Editing a Minibinder Against a Deazaflavin-Dependent Oxidoreductase

The target is a nitroreductase family deazaflavin-dependent oxidoreductase from Amycolatopsis.

Target sequence: MIFLTTTGARTGKKHRVTLGALDIDGRLVVVASAMGSPKHPAWYHNLRHNPLVTVETEAETFEAEAVLPPDRDELFAAVVEREPGFADYQARTTRVLPVVELRRLDG

Starting binder sequence: SLAKLLKKLEKKLKNFKKALKKGLKKGASKKTIKKIIKKYMKQINKLIKETEKAIAKLGNPDYAELVADIAQDADDAAADALAAYN

The predicted pose of the binder on its target:
């Protein structure tokens, strides 16, 4: 579980959402599944507009860049292996569920 | 119950968007659109807080994500309506 804060594309307001996150070989990923609904969740649209996000874990809070990795399909397969429910979400919709990697911005 | 709160929240959002669309079609003033936004956002934000309290007991992020989407959708609808006057 993490909290992800994104910047609203229309208003510039901060929007904080609770998400399930996975560590895949040192990479922190979240899936824009919205339980298999036909539209991408708002936080995905926000980070497509402004990729600078804040991540809160149990241990820390840090700034990150949200990227769409070119190996999306491989990452999604790894996500499904750990959390089979994501395959069910994918089956509920024709949209391809985006996989987002949260890359820490350290000074 | 959580199901009832979610239904109320979704209905209030739908009615908010409907009121904005109707006002814009009728050529309502910016002041009138702002009054609609103020009225509905007060009610939506109250329902969001109530729903978030109910979700906290469940620990399931999927419901929290749904409420966050509704909150942003309301903010976006307000911003889109006001953009007509720029």
């Amino acid at each position: 579980m993490i909290f992800l804060t994104t910047t609203g594309a229309r208003t510039g307001k901060k929007h904080r959402v609770t998400l399930g996150a996975l560590d895949i070989d040192g990479r922190l990923v979240v899936v824009a599944s919205a339980m298999g609904s036909p539209k991408h969740p708002a936080w995905y649209h926000n980070l497509r507009h402004n990729p600078l996000v804040t991540v809160e874990t149990e241990a820390e809070t840090f700034e990150a860049e949200a990227v769409l990795p070119p190996d999306r399909d491989e990452l999604f397969a790894a996500v499904v292996e750990r959390e089979p429910g994501f395959a069910d979400y994918q089956a509920r919709t024709t949209r391809v569920l985006p996989v987002v990697e949260l890359r820490r911005l350290d000074g | 119950s959580l199901a009832k709160l979610l239904k109320k929240l979704e209905k209030k959002l739908k009615n908010f968007k409907k009121a904005l669309k109707k006002g814009l079609k009728k050529g309502a003033s910016k002041k009138t659109i702002k009054k609609i936004i103020k009225k509905y956002m007060k009610q939506i934000n109250k329902l969001i807080k109530e729903t978030e309290k109910a979700i906290a007991k469940l620990g399931n992020p999927d419901y929290a994500e749904l409420v966050a989407d509704i909150a942003q959708d309301a903010d976006d609808a307000a911003a889109d309506a006001l953009a007509a006057y720029n």

All structures and effects described here come from a prediction model rather than measurement, and real binding may differ.

Problem. The binder's third helix takes three edits, P61V/E65Y/D69I. P61 touches target M1 and T18. E65 lies against target V17, L19, P41 and W43, hydrogen bonding to W43. D69 touches target P41 and A42, hydrogen bonding to the A42 backbone. How does the variant compare with the parent sequence, meaning the best design so far?

Solution. It ranks far lower, and the model cannot place it reliably on the target. Isoleucine cannot make the side-chain hydrogen bond of D69, which may matter, but this round cannot separate the three edits.

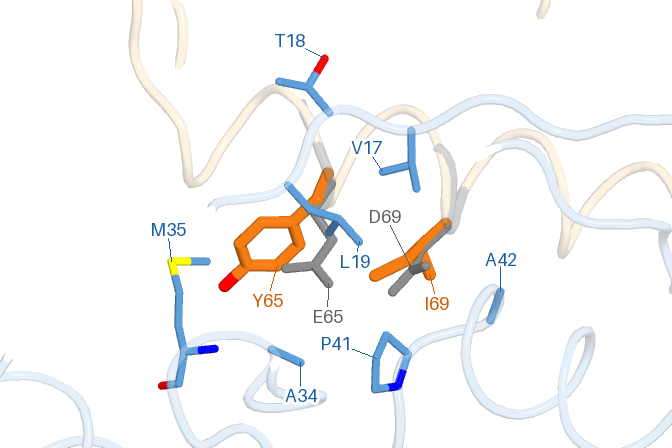
E65Y and D69I, overlaid on the parent pose near target V17, P41 and A42, with old side chains gray, new ones orange and target residues blue. Here and below, any dashes link polar atoms that lie close in one sampled model; the text goes by what most predictions agree on, which may be fewer bonds.

Problem. Binder D75 forms a salt bridge with target K13. What does D75N do?

Solution. Predicted affinity decreases sharply, and no dependable binding pose emerges. Asparagine has nearly the shape of aspartate without its charge, so attraction to the lysine is probably what is missed.

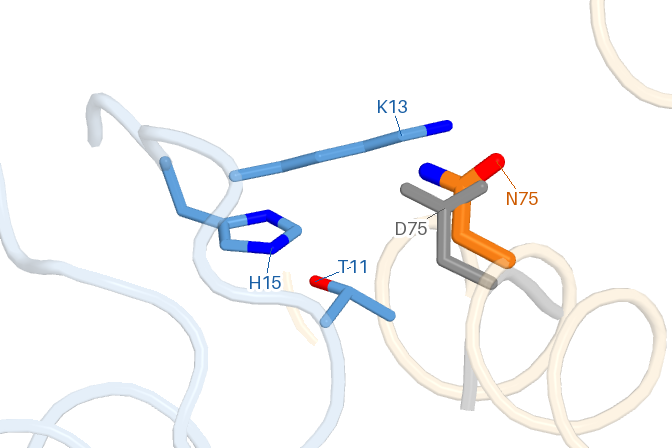
D75N with target T11, K13 and H15.

Problem. D75Q puts a longer amide in place of the same aspartate, the partner of target K13. How does it fare?

Solution. It ranks lower. Q75 only grazes target T11, K13 and H15, which again suggests a role for the charge. The contacts do not explain why glutamine costs less than asparagine.

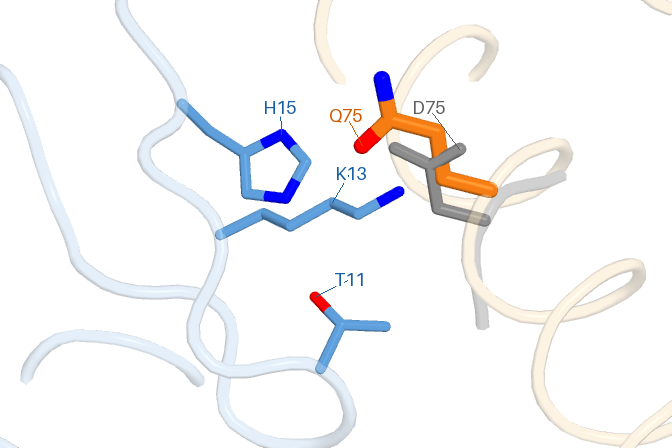
D75Q beside target T11, K13 and H15.

Problem. Binder D76 rests against R10 in a target loop. What is the effect of D76Y?

Solution. The edit is predicted to be deleterious. Y76 touches target R10 and T11 and hydrogen bonds to the backbone of A9 and R10. These added contacts may be worth less than a negative charge beside the arginine.

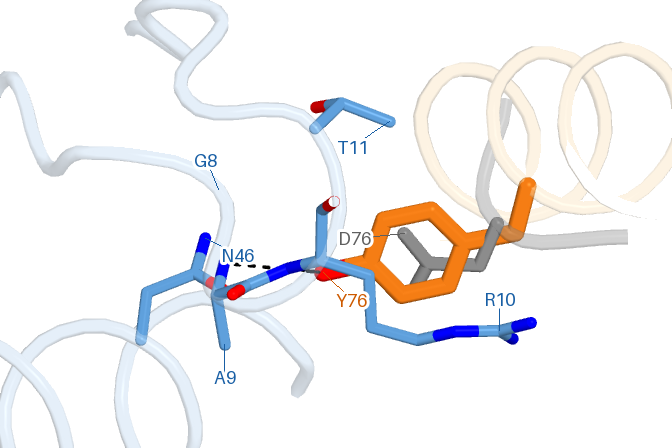
D76Y near target A9, R10 and T11.

Problem. Binder G59, in a loop, has no lasting target contact. Q72, in the third helix, touches target H15 and A42 and hydrogen bonds to N46. What follows from G59I/Q72N?

Solution. The variant is expected to be a much weaker binder, and its placement is uncertain. The shorter asparagine may fall short of N46, or the loop may need glycine's flexibility.

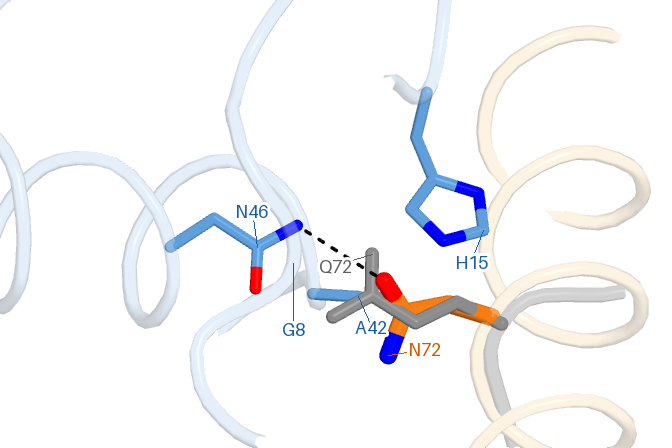
Q72N among target H15, A42 and N46.

Problem. G59Q/D69E replaces the same loop glycine and lengthens binder D69, which touches target P41 and hydrogen bonds to the A42 backbone. Where does it rank?

Solution. It ranks far lower, with no reliable pose. Glutamate keeps the charge, but its extra carbon could misalign the hydrogen bond. Losing the glycine is an equally possible cause.

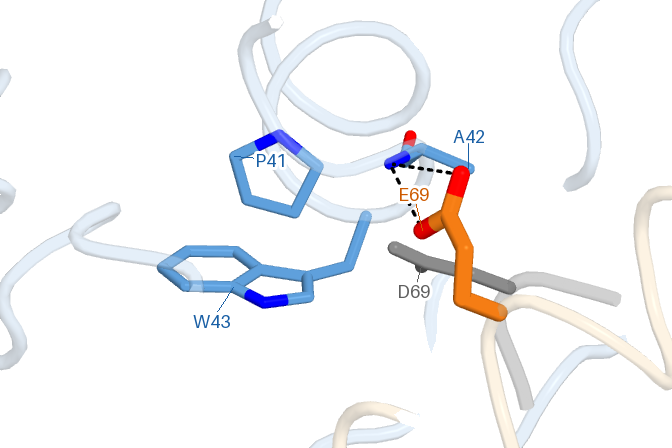
D69E with target P41, A42 and W43.

Problem. Binder D62 touches target M35 and hydrogen bonds to Y89, A68 lies against target V17, and Q72 hydrogen bonds to target N46. What happens with D62F/A68L/Q72Y?

Solution. Predicted affinity decreases greatly, and the model settles on no clear complex. Three larger side chains may crowd the interface, and the glutamine amide is gone, though no single edit can be blamed.

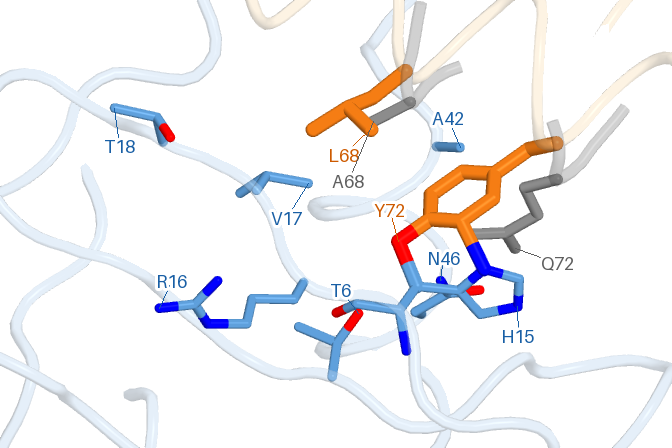
Q72Y and A68L near target H15, V17, A42 and N46.

Problem. Binder N60 sits in the loop before the third helix and holds no steady contact with the target. Does N60P matter?

Solution. The variant ranks lower. P60 also stays clear of the target, but binder E65 loses its contact with target V17. Proline may constrain the loop and shift the helix that follows.

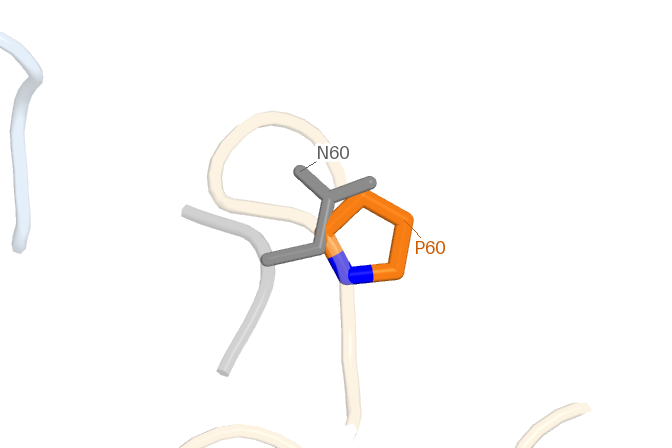
N60P, with no target residue close enough to draw.

Problem. Near the start of the third helix, binder P61 touches target M1 and T18, while A64 has no consistent partner. What does P61Y/A64M do?

Solution. The pair is predicted to be beneficial, and the variant becomes the parent sequence. Y61 lies against target M1, M64 takes over the contact with T18, and binder E65 gains a hydrogen bond to the target A34 backbone. The larger side chains probably cover this surface more fully, though their individual shares are unknown.

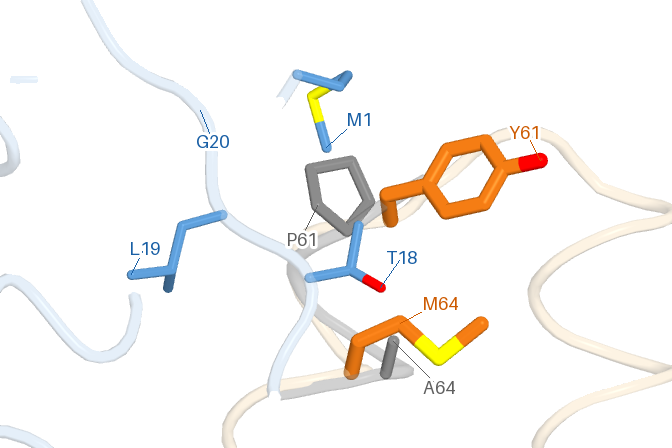
P61Y and A64M near target M1, T18 and L19.

Problem. Binder Y63 leans on M35 in a target loop. How does Y63L compare?

Solution. It is predicted to be neutral, so the parent sequence stays. L63 keeps the M35 contact, suggesting that the methionine is served as well by an aliphatic neighbor as by an aromatic one.

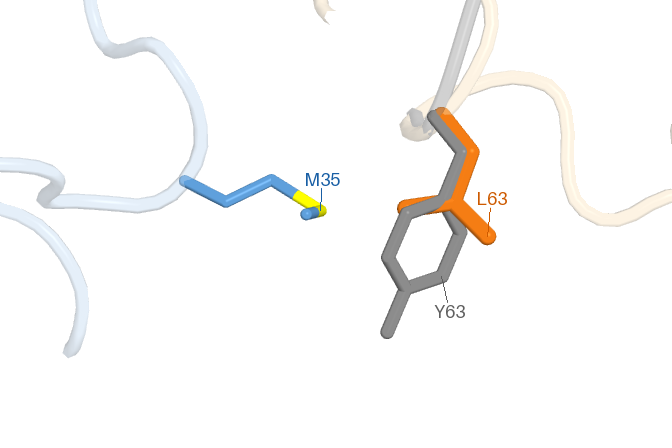
Y63L beside target M35.

Problem. Binder Y61 touches target M1, and Y63 touches target M35. E65 contacts target L19, P41 and W43, with hydrogen bonds to W43 and the A34 backbone. What comes of Y61M/Y63D/E65Q?

Solution. A much weaker binder is expected, and no trustworthy pose is found. Aspartate at 63 puts a charge where a hydrophobic side chain met methionine, a plausible cost, but the other edits may contribute.

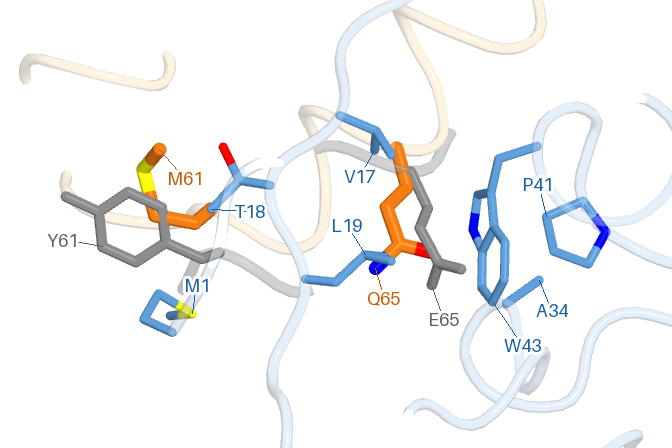
E65Q and Y61M near target M1, L19, A34, P41 and W43.

Problem. Binder L24 lies in the first helix, without a stable target contact. What is the effect of L24I?

Solution. The rank is essentially unchanged, and the edit is not kept. I24 gains no target partner, and although binder D69 loses its packing against target A42, this conservative swap appears to matter little.

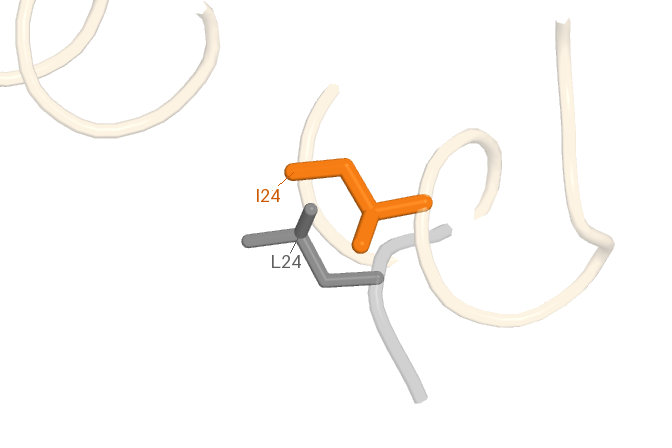
L24I, with no target residue near enough to show.

Problem. Binder Q72 touches target H15 and A42 and hydrogen bonds to N46, while D80 forms a salt bridge with target R10. How does Q72R/D80W fare?

Solution. It ranks far lower and cannot be positioned with confidence. Together the edits add a positive charge and remove a negative one, which probably suits the region around target R10 and K13 poorly.

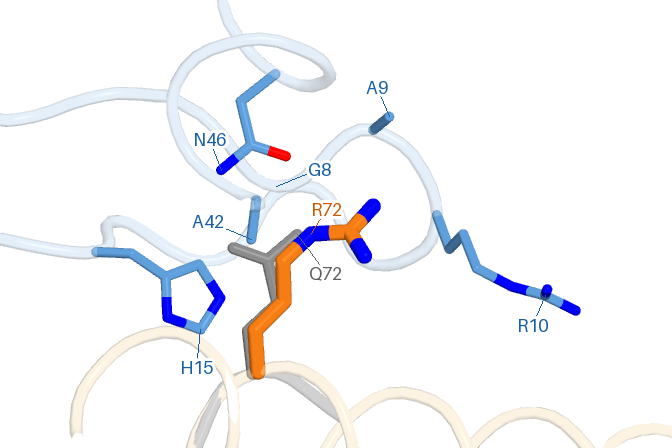
Q72R, overlaid on the parent pose near target R10, H15, A42 and N46.

Problem. Binder D62 touches target M35 and hydrogen bonds to Y89. What does D62P do?

Solution. Predicted affinity increases, and this variant is the new parent sequence. P62 keeps the M35 contact without the Y89 bond, while binder D69 stops packing against target P41 and A42. Proline often fits the first turn of a helix and offers methionine a nonpolar surface, which may outweigh those losses.

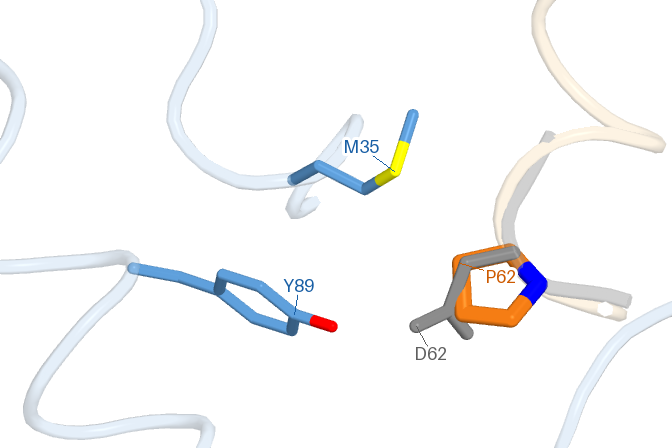
D62P with target M35 and Y89.

Problem. Binder Y61 touches target M1, Y63 touches target M35, and D75 lies against target K13 and H15, forming a salt bridge with K13. Where does Y61F/Y63L/D75A rank?

Solution. It ranks lower. F61 and L63 keep their partners, but A75 only brushes H15. Since Y63L alone was neutral and both earlier D75 edits were deleterious, D75A is the likeliest cause, although Y61F is untested alone.

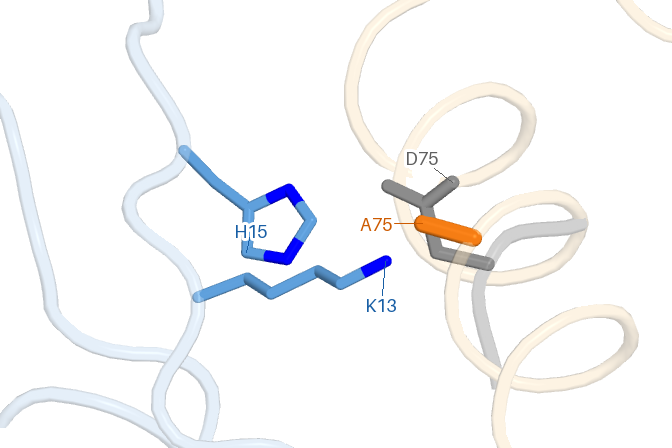
D75A near target K13 and H15.

Problem. Binder P62 rests on target M35, and D80 pairs with the charge of target R10. What follows from P62N/D80S?

Solution. The variant is expected to be a weaker binder. N62 touches M35 and restores the hydrogen bond to target Y89, and binder E65 regains target P41, but S80 has no steady partner. Those gains apparently fail to offset losing the proline, the salt bridge or both.

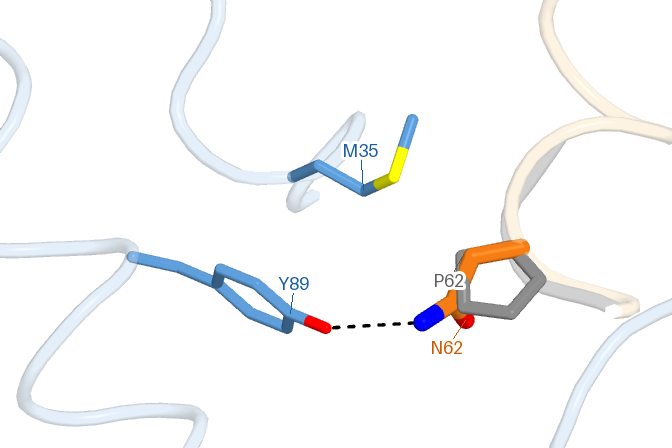
P62N beside target M35 and Y89.

Problem. Binder E65 now contacts target L19 and W43 and hydrogen bonds to W43. What does E65Y do by itself?

Solution. It is predicted to be neutral, leaving the parent sequence in place. Y65 lies against target A34 and M35 and hydrogen bonds to the A34 backbone, seemingly an even trade. This suggests that E65Y alone did not cause the first round's drop, although the parent has since changed.

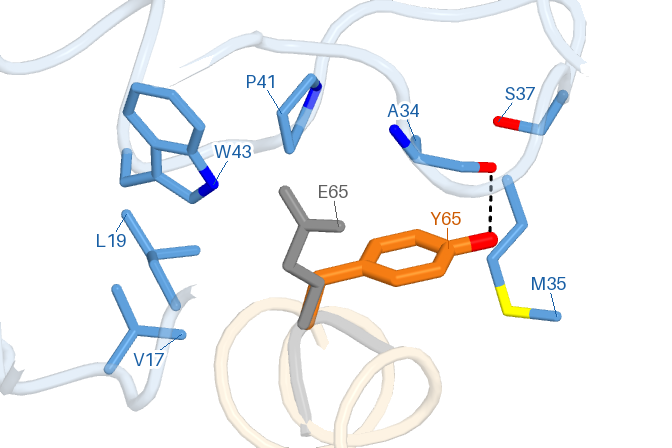
E65Y among target L19, A34, M35 and W43.

Problem. Binder E65 hydrogen bonds to target W43, D69 hydrogen bonds to the target A42 backbone, and A79 grazes target T11. How does E65P/D69T/A79H compare?

Solution. Predicted affinity decreases steeply, with no credible pose. Proline this far into the helix could distort it, and threonine may miss the A42 backbone. Every variant replacing D69 has ranked far lower, but always with other edits present.

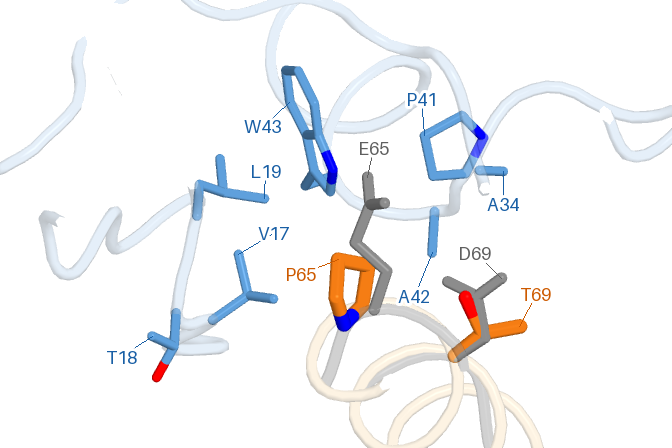
E65P and D69T, overlaid on the parent pose near target P41, A42 and W43.

Problem. Binder N60 has no regular target partner, Y63 touches target M35, and E65 contacts target L19 and hydrogen bonds to W43. What happens with N60F/Y63L/E65Y?

Solution. The variant ranks higher and becomes the parent sequence. L63 keeps M35, and Y65 lies against target A34, M35 and P41, hydrogen bonding to the A34 backbone. F60 makes no steady target contact. Y63L and E65Y were each neutral alone, so the gain may come from N60F or from the combination, and the contacts do not settle which.

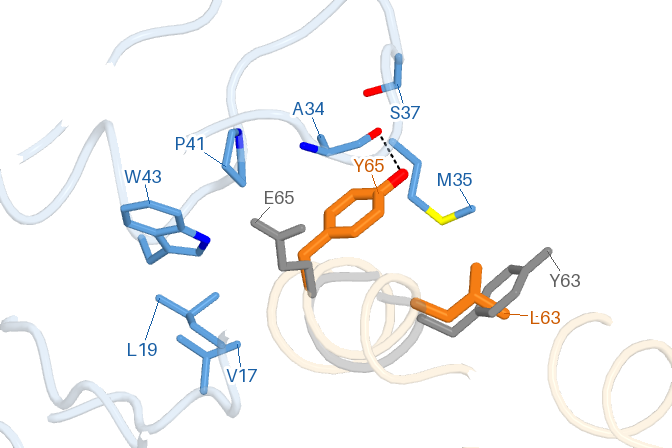
E65Y and Y63L near target A34, M35, P41 and W43.

This last variant is the best overall. It carries N60F/P61Y/D62P/Y63L/A64M/E65Y, ranks far higher than the starting design, and has a confidently predicted interface.

Final binder sequence: SLAKLLKKLEKKLKNFKKALKKGLKKGASKKTIKKIIKKYMKQINKLIKETEKAIAKLGFYPLMYLVADIAQDADDAAADALAAYN

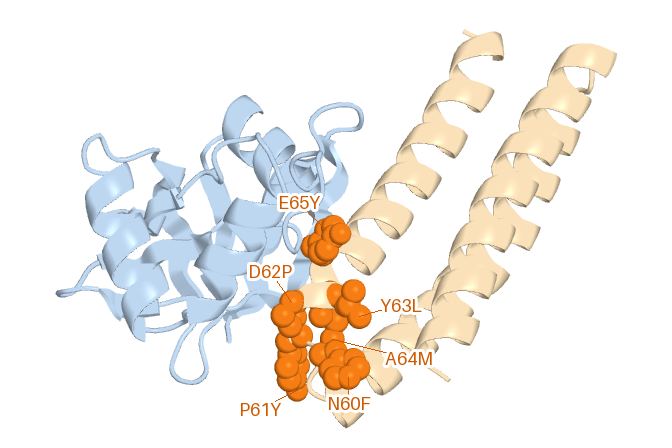
The final complex, with the target pale blue, the binder pale orange and side chains that differ from the start as orange spheres.

The predictions favor a binder whose third helix runs from a largely nonpolar start to an acidic end. At the start, Y61 covers target M1, P62 and L63 meet M35, and M64 meets T18. Position 65 accepts glutamate facing target W43 or tyrosine bonding to the A34 backbone.

In the middle, the favored designs keep the small A68 against target V17, D69 bonded to the A42 backbone and Q72 bonded to N46, though none of these was edited alone. At the end, they keep aspartates at 75, 76 and 80. In the final model, D75 lies against target K13 and H15 without its earlier salt bridge, while D76 and D80 both form salt bridges with R10.

The clearest things to avoid are neutral replacements for D75, tyrosine at 76 and proline at 60. Combinations that replace G59, D69, Q72 or D80, or put a charge at 63, are also disfavored, with less certainty about which edit is responsible.